The starting design is a helical minibinder that lies across a polymer-forming cytoskeletal protein from Methanomicrobiaceae. Its third helix makes most of the contacts, helped by the second helix and the N-terminal end. All structures and binding outcomes here come from computation, not experiment.

Target: MKVFRDGNTFIAPAGSYFEGNVKINGDFVVPPLTHFWGVLDVAGNLELGPRSSVKSRVLCRNAVIGPHTEINGPLRASGDVTICDSAKIKTIEAAGDVILRPGVETGDVKSEGTIYVYGKVKSGKLFGRQVKVLRDPIQNPNPVSEDPRVPLRKDRSSSL

Starting design: GKKDLEEILEEYPDELPPELLRAFRLQRRRLREFDRAWKELEEGDESPEEVRRVREAWIAYRNAWMNLYDAYWIEQQKQ

Modelled complex:
Amino acid sequence: MKVFRDGNTFIAPAGSYFEGNVKINGDFVVPPLTHFWGVLDVAGNLELGPRSSVKSRVLCRNAVIGPHTEINGPLRASGDVTICDSAKIKTIEAAGDVILRPGVETGDVKSEGTIYVYGKVKSGKLFGRQVKVLRDPIQNPNPVSEDPRVPLRKDRSSSL
Amino acid sequence: GKKDLEEILEEYPDELPPELLRAFRLQRRRLREFDRAWKELEEGDESPEEVRRVREAWIAYRNAWMNLYDAYWIEQQKQ
């Protein structure tokens, strides 16, 4: 399987299956319906596309975990984590904030920041500086960066 | 088993509120644009410009699916 590169961002082929462990020395974009049978170790930010799966643990900085994904091991992030609708994660550990969107199923969640919970979420214990239940949607503020030295933030706007 | 949102929306498109239907169709269009950009990358020279187009199409697609799920959540609150 071929992984494409734009600067420090790596992009998996659409509809790929990775049988072994995967280590990415940068940011990683994973298209929908991509399946990892081993460990997914990402040095930078991870965007895991809808309906993708990881059978083992995931390591990354910031994460956007797409809808209807499945991670059958721990997700450990050194930054912020957004778990999109109806994703299933074994456990979550984040140094930043965690957003759990409607329909998410997870075990225990540990955050050094705030855990935001939308709607109906099935979880184990939530350990955070605080836990907030939100009425309105919040999107991930830390999308995949084009340049690792200049982070792109969702709430930073030069065009609005 | 439980169907995902995209499967539900495809099954009952004529019964959707207009705002949700528009968000769904936009999300589907952004996915097709991403798939197209990806195919062009595979068939081309794998230039930095081709990879950038795929990355930009990905961002648009991700924003569209987030907006779709937001619209669905808002619609559910009206019950």

Each step alters the parent, the best design so far, and is compared with it. Changes are always to the binder.

What happens with Val54Trp, where the third helix packs against target Ile11? Predicted affinity decreases, so the parent stays. The tryptophan also reaches target Val29 and Pro31, but binder Trp38 and Tyr61 lose some packing, suggesting that the bulky ring disturbs its neighbours.

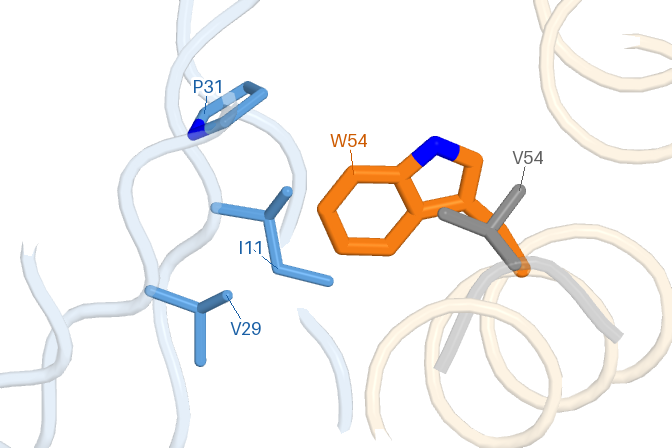
Val54Trp with target Ile11, Val29 and Pro31; close-ups show the old side chain in gray, the new in orange and the target in blue. The close-ups each come from a single predicted structure, whose polar contacts are dashed; some don't hold up in repeat predictions, and the text doesn't count them.

How does Leu5Asn fare, at a first-helix residue with a backbone hydrogen bond to target His68? It is predicted to be harmless but no improvement, and is not kept. The binder shifts and the asparagine finds no lasting contact, so that bond appears dispensable.

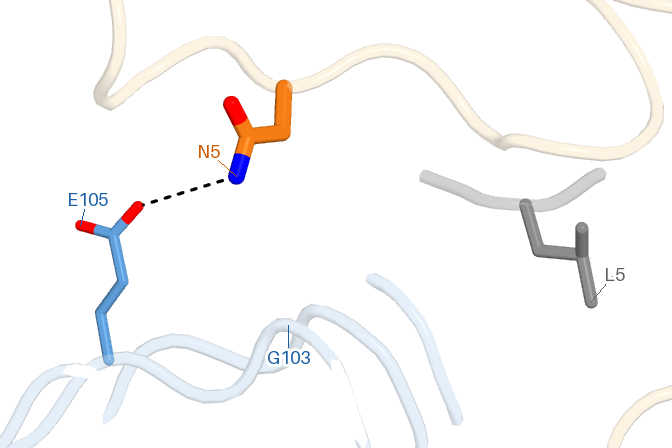
Leu5Asn near target Gly103 and Glu105, with the old binder overlaid on the new pose.

What about Tyr69Glu, replacing a third-helix ring that packs against target Pro67 and Asp85 and hydrogen-bonds to His68? Predicted affinity is far lower, and the binder cannot be placed reliably. Losing the ring and putting an acid beside target Asp85 could both contribute.

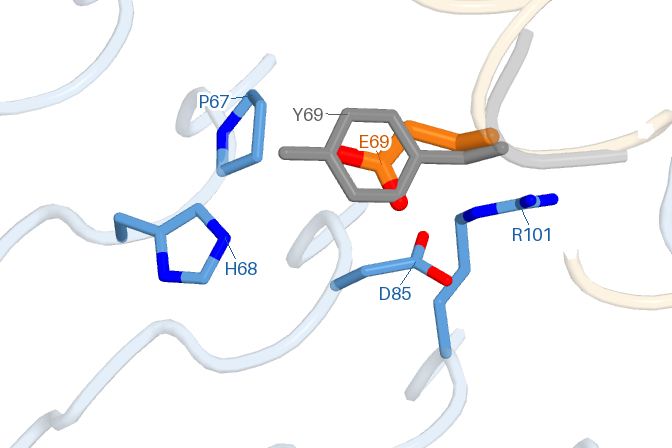
Tyr69Glu with target Pro67, His68, Asp85 and Arg101.

One turn further on, what does Trp73Arg do? The tryptophan covers target Pro102, Gly119 and Pro137 and hydrogen-bonds to the Arg135 backbone. The change is predicted to diminish binding sharply. In a shifted pose, arginine still touches target Pro102 and pairs with Asp85, but a salt bridge apparently cannot replace the broad ring.

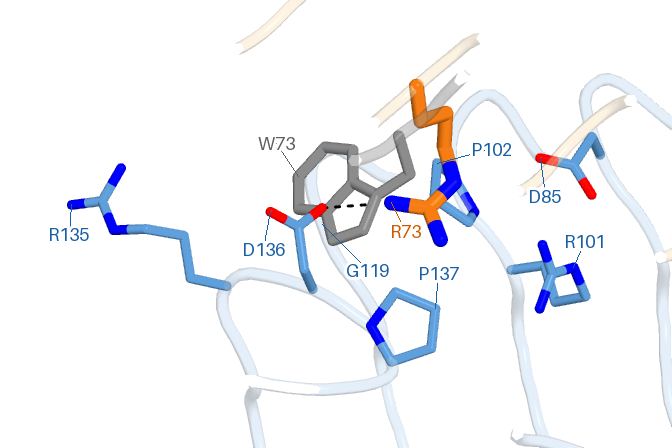
Trp73Arg with target Asp85, Pro102, Gly119, Arg135 and Pro137.

What comes of Met66Leu, at a third-helix residue resting on target Asn140? Predicted affinity is essentially unchanged, and the parent stays. The pose shifts and leucine meets target Arg101 and Leu152, seemingly an even trade.

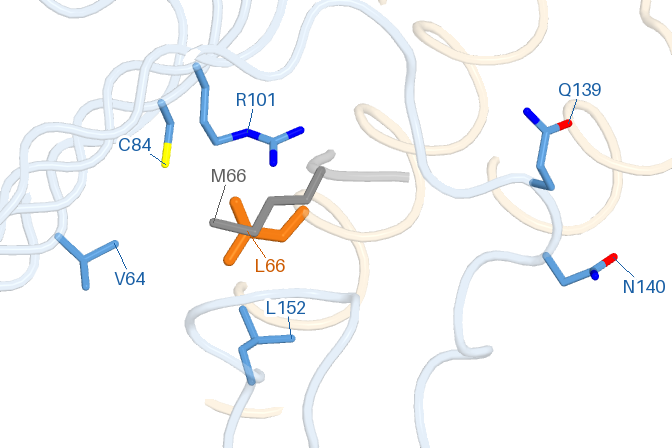
Met66Leu with target Arg101, Asn140 and Leu152.

How does Asp4Ser affect the N-terminal loop, where aspartate forms a salt bridge with target Arg51 and packs against His68? It is expected to hurt. Serine only grazes target His68 and may be too short, though Leu5Asn shed the same contacts without penalty, leaving the cause uncertain.

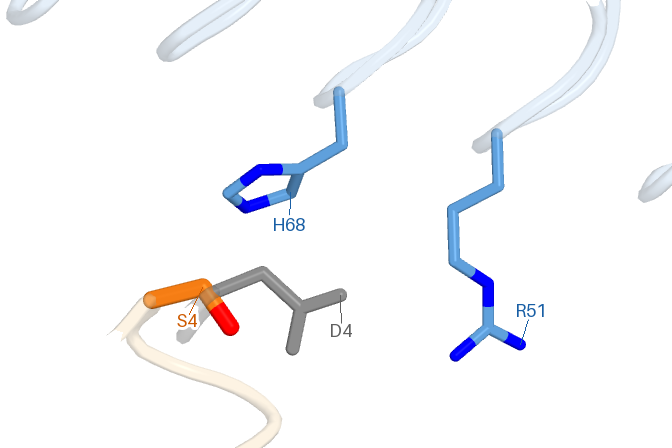
Asp4Ser with target Arg51 and His68.

What follows from Tyr61Thr, where the third helix lays a ring against target Pro32 and Pro50? Predicted affinity decreases steeply. Threonine makes no stable contact. Aromatic faces stack well on prolines, and this short side chain probably cannot reach them.

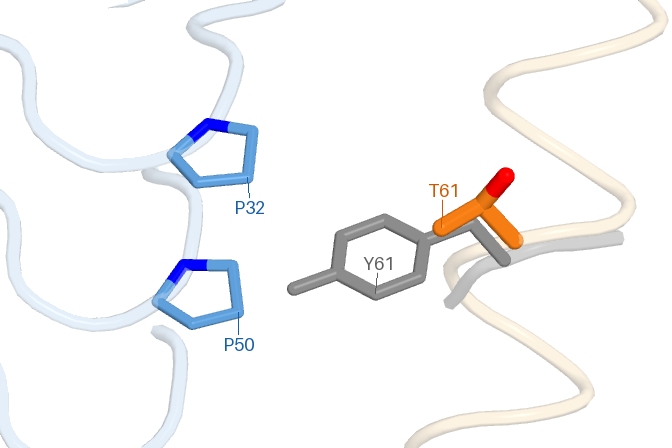
Tyr61Thr with target Pro32 and Pro50.

And Trp65Met, replacing the next ring along, which sits on target Pro50 and Pro67? This is predicted to boost binding, and the variant becomes the parent. Methionine keeps both contacts while neighbouring packing rearranges, with binder Trp58 now reaching target Pro50. A slimmer, flexible side chain may let the helix settle better.

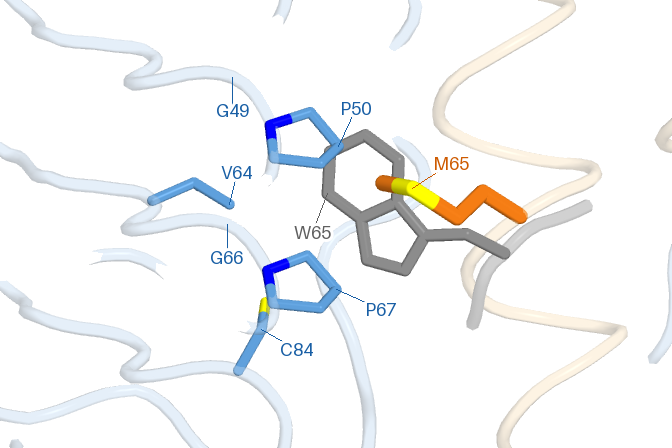
Trp65Met with target Pro50, Val64 and Pro67.

What if Glu46Arg, Val51Ala, Tyr69Arg and Ile74Leu come together? On the target, the loop glutamate pairs with Lys2 and touches Phe4, the valine meets Phe4 and Asp6, the tyrosine contacts Pro67, His68 and Asp85, and the isoleucine touches Pro137. Predicted affinity is much lower. The pose shifts, the bonds to target Lys2 and His68 vanish, and alanine and leucine contribute little contact. No single change can be blamed.

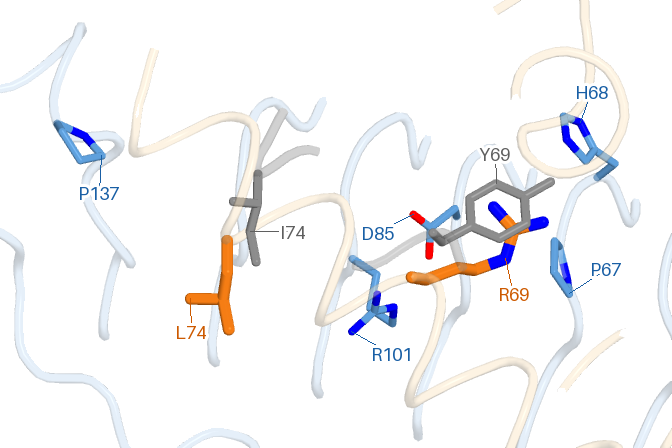
Tyr69Arg and Ile74Leu with target Pro67, His68, Asp85 and Pro137.

How do Phe34Tyr, Arg52Asp, Asp70Glu and Ile74Phe fare as a group? Binder Phe34 rests on target Pro31, binder Arg52 brushes target Asp6, binder Asp70 pairs with target Arg101, and binder Asp70 and Ile74 touch target Pro137. The set is predicted to be very harmful. No dependable pose emerges, so contacts cannot explain the result.

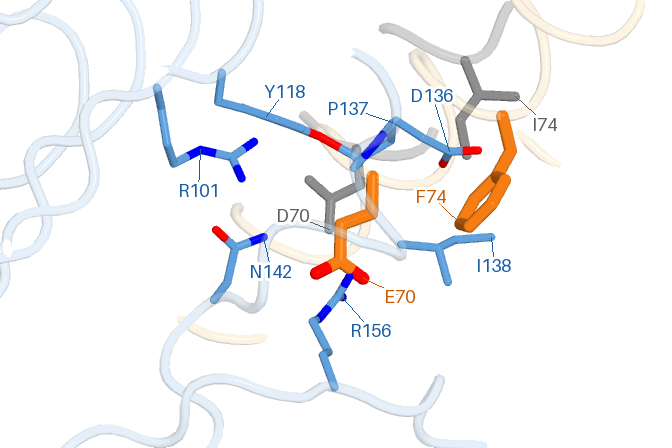
Asp70Glu and Ile74Phe near target Arg101 and Pro137, with the variant overlaid on the earlier pose.

What is the effect of Arg62Gln, at the middle of the third helix, where arginine forms a salt bridge with target Glu47? It is predicted to diminish binding greatly. The binder shifts and the neutral glutamine has no consistent partner, suggesting that the charge pair anchors the helix.

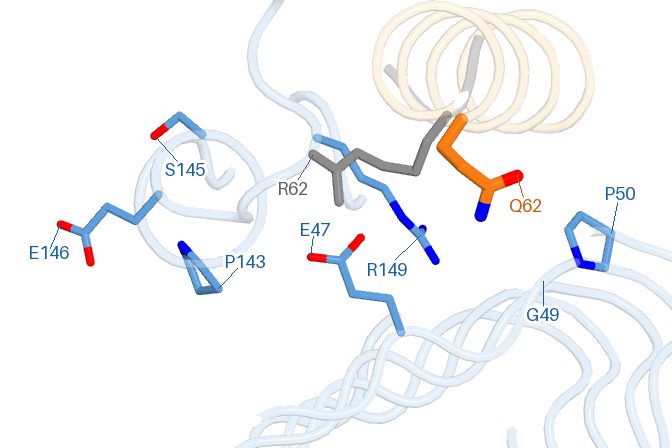
Arg62Gln with target Glu47, Gly49 and Pro50.

One turn earlier, what does Trp58Met do? This tryptophan hydrogen-bonds to target Glu47 and packs against it and Val29, Pro32, Gly49 and Pro50. Predicted affinity is lower, and the parent stands. Methionine meets target Val29, Val30 and Pro31 in a shifted pose, but probably misses both the ring's breadth and its hydrogen-bonding NH.

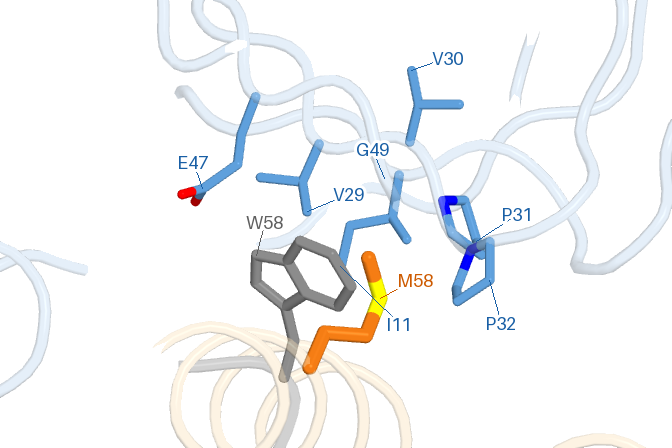
Trp58Met with target Val29, Val30, Pro31 and Glu47.

What about Trp38Met in the second helix, where the ring spans target Phe4, Ile11 through Ala14, and Pro31? Predicted affinity increases, making this the new parent. Methionine touches only target Ile11, Pro13 and Ala14, but binder Glu42 now packs on target Phe4 and hydrogen-bonds to the Ala14 backbone. The smaller residue may allow a closer approach.

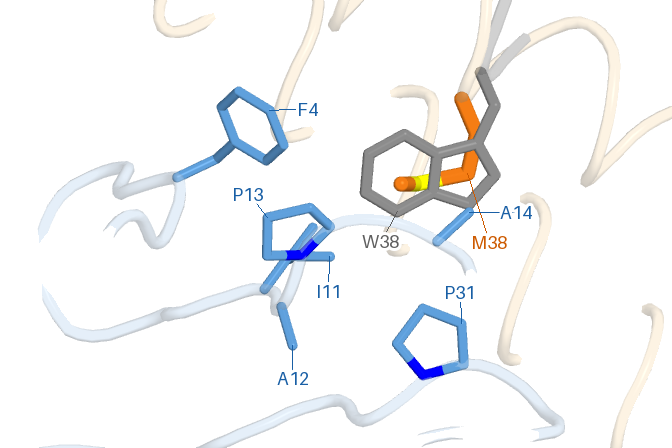
Trp38Met with target Phe4, Ile11, Pro13 and Ala14.

What results from combining Asp4Met, Pro17Ser, Ser47Thr and Asp70Gln? Binder Asp4 pairs with target Arg51 and touches His68, binder Asp70 pairs with target Arg101 and touches Pro137, and the other two sit in loops without lasting target contact. Predicted affinity is higher, and all four are carried forward. Methionine packs against target Arg51 and His68, glutamine hydrogen-bonds to target Arg101, and the new serine and threonine stay clear. Neither salt bridge seems essential, though no one change can take the credit.

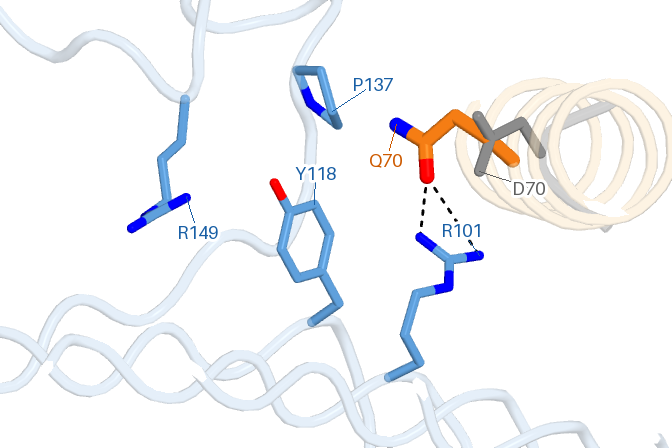
Asp70Gln with target Arg101, Tyr118 and Pro137.

How does the set Phe34His, Val51Pro, Arg55Lys and Arg62Gly fare? On the target, the phenylalanine touches Pro31, the valine meets Arg5, Asp6 and Ile11, the first arginine touches Thr9, and the second pairs with Glu47 and rests on Val64. It is expected to hurt badly, and no trustworthy pose is found. Proline and glycine may destabilize the third helix, and glycine cannot form the salt bridge, but these effects are not separated.

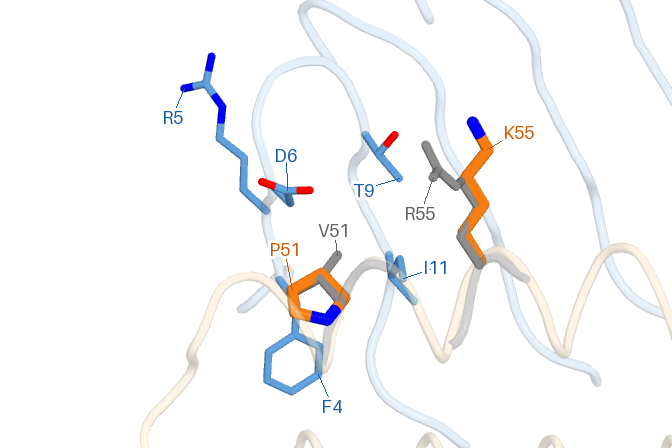
Val51Pro and Arg55Lys near target Arg5, Asp6, Thr9 and Ile11, with the variant overlaid on the earlier pose.

What does Arg62Glu do, reversing the charge that faces target Glu47 beside Val64? Predicted affinity decreases markedly. The binder adopts a different pose, with glutamate pairing with target Arg101 but lying near the like-charged Asp85. Repulsion from target Glu47 plausibly disfavors the original placement.

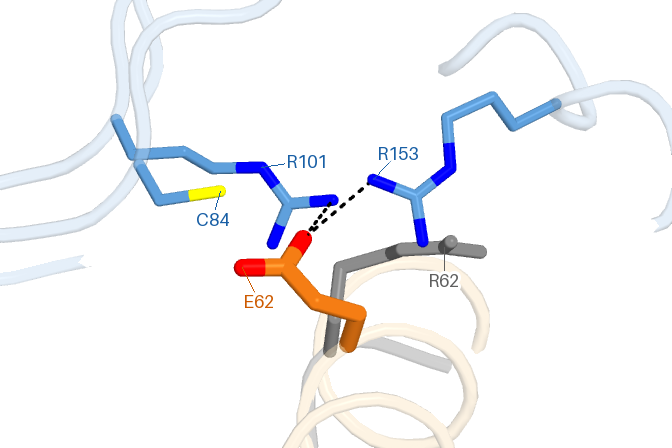
Arg62Glu near target Cys84, Arg101 and Arg153, with the old binder overlaid on the new pose.

What about Lys2Ile, Glu46Ile, Arg62His and Gln77Arg together? Binder Lys2 grazes target His68, binder Glu46 pairs with target Lys2 and touches Phe4, binder Arg62 holds target Glu47 and Val64, and binder Gln77 brushes target Arg135 and Asp136. The combination is predicted to be highly harmful. Of the isoleucines, only Ile46 keeps a contact, with target Phe4, and histidine merely skims target Val64. The new arginine pairs with target Asp136 but sits near the positive Arg135. Although binder Arg55 takes over target Glu47, losing Arg62 is a likely contributor, given the earlier steps.

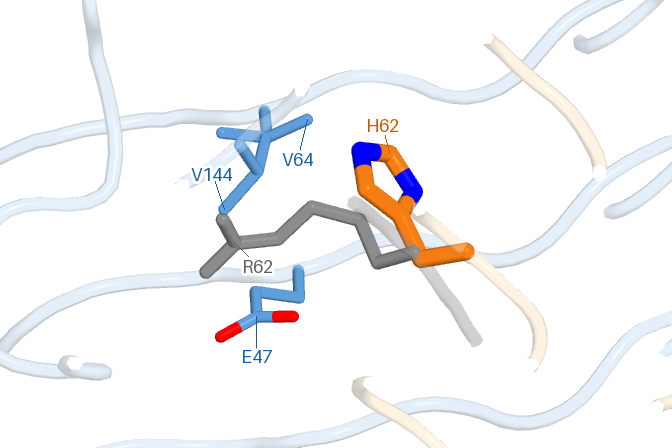
Arg62His with target Glu47, Val64 and Val144.

What comes of Met66Ile, where methionine now only lightly touches target Val64, Thr82 and Cys84? Predicted affinity is about the same, and the parent stays. Isoleucine packs against target Cys84 and Val144, so this position seems tolerant of similar nonpolar residues.

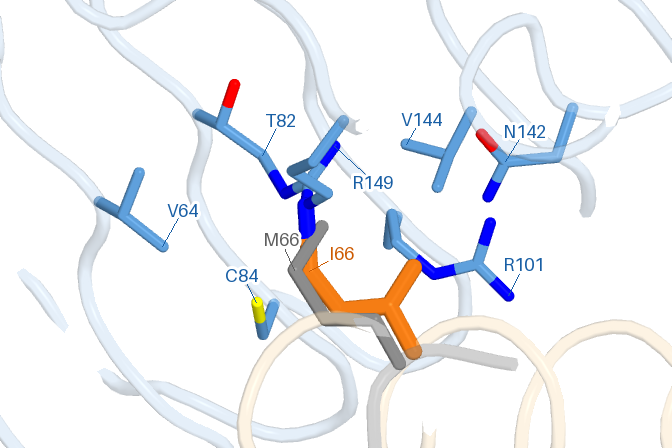
Met66Ile with target Val64, Thr82, Cys84 and Val144.

The best design overall carries Trp65Met, Trp38Met, Asp4Met, Pro17Ser, Ser47Thr and Asp70Gln. Its predicted affinity is far higher than the starting design's, and its interface is modelled with confidence.

Final design: GKKMLEEILEEYPDELSPELLRAFRLQRRRLREFDRAMKELEEGDETPEEVRRVREAWIAYRNAMMNLYQAYWIEQQKQ

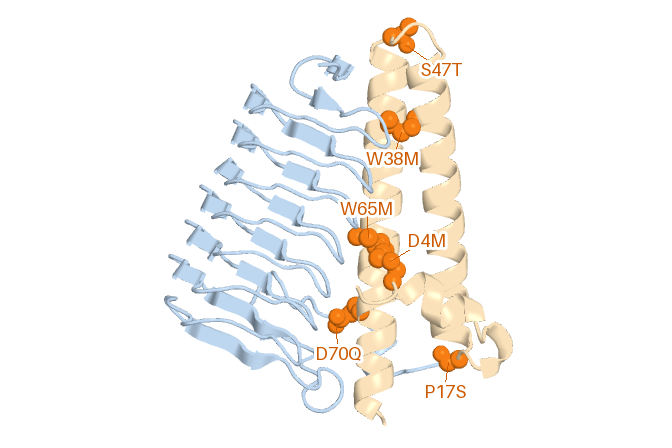
The final complex, with the target in pale blue, the binder in pale orange and side chains that differ from the start as orange spheres.

For this target, the predictions favor a long helix bearing Arg62 against target Glu47, with binder Trp58 hydrogen-bonding to the same acid. They favor aromatic rings at binder positions 69, over target Pro67 and Asp85, and 73, over target Pro102, Gly119 and Pro137. Binder Tyr61 is also worth keeping, although it shows no steady contact in the final model.

Elsewhere, slimmer nonpolar side chains are preferred: methionine over tryptophan at binder position 38, on target Ile11, Pro13 and Ala14, and at 65, on target Pro50 and Pro67, and valine over tryptophan at 54. Binder positions 5 and 66 tolerate the changes tried, while Met4 and Gln70 are supported only as part of a group. The predictions argue against neutralizing or reversing the charge at 62, shortening residue 4 to serine, and trading the key rings for small or charged side chains, even when a new salt bridge forms.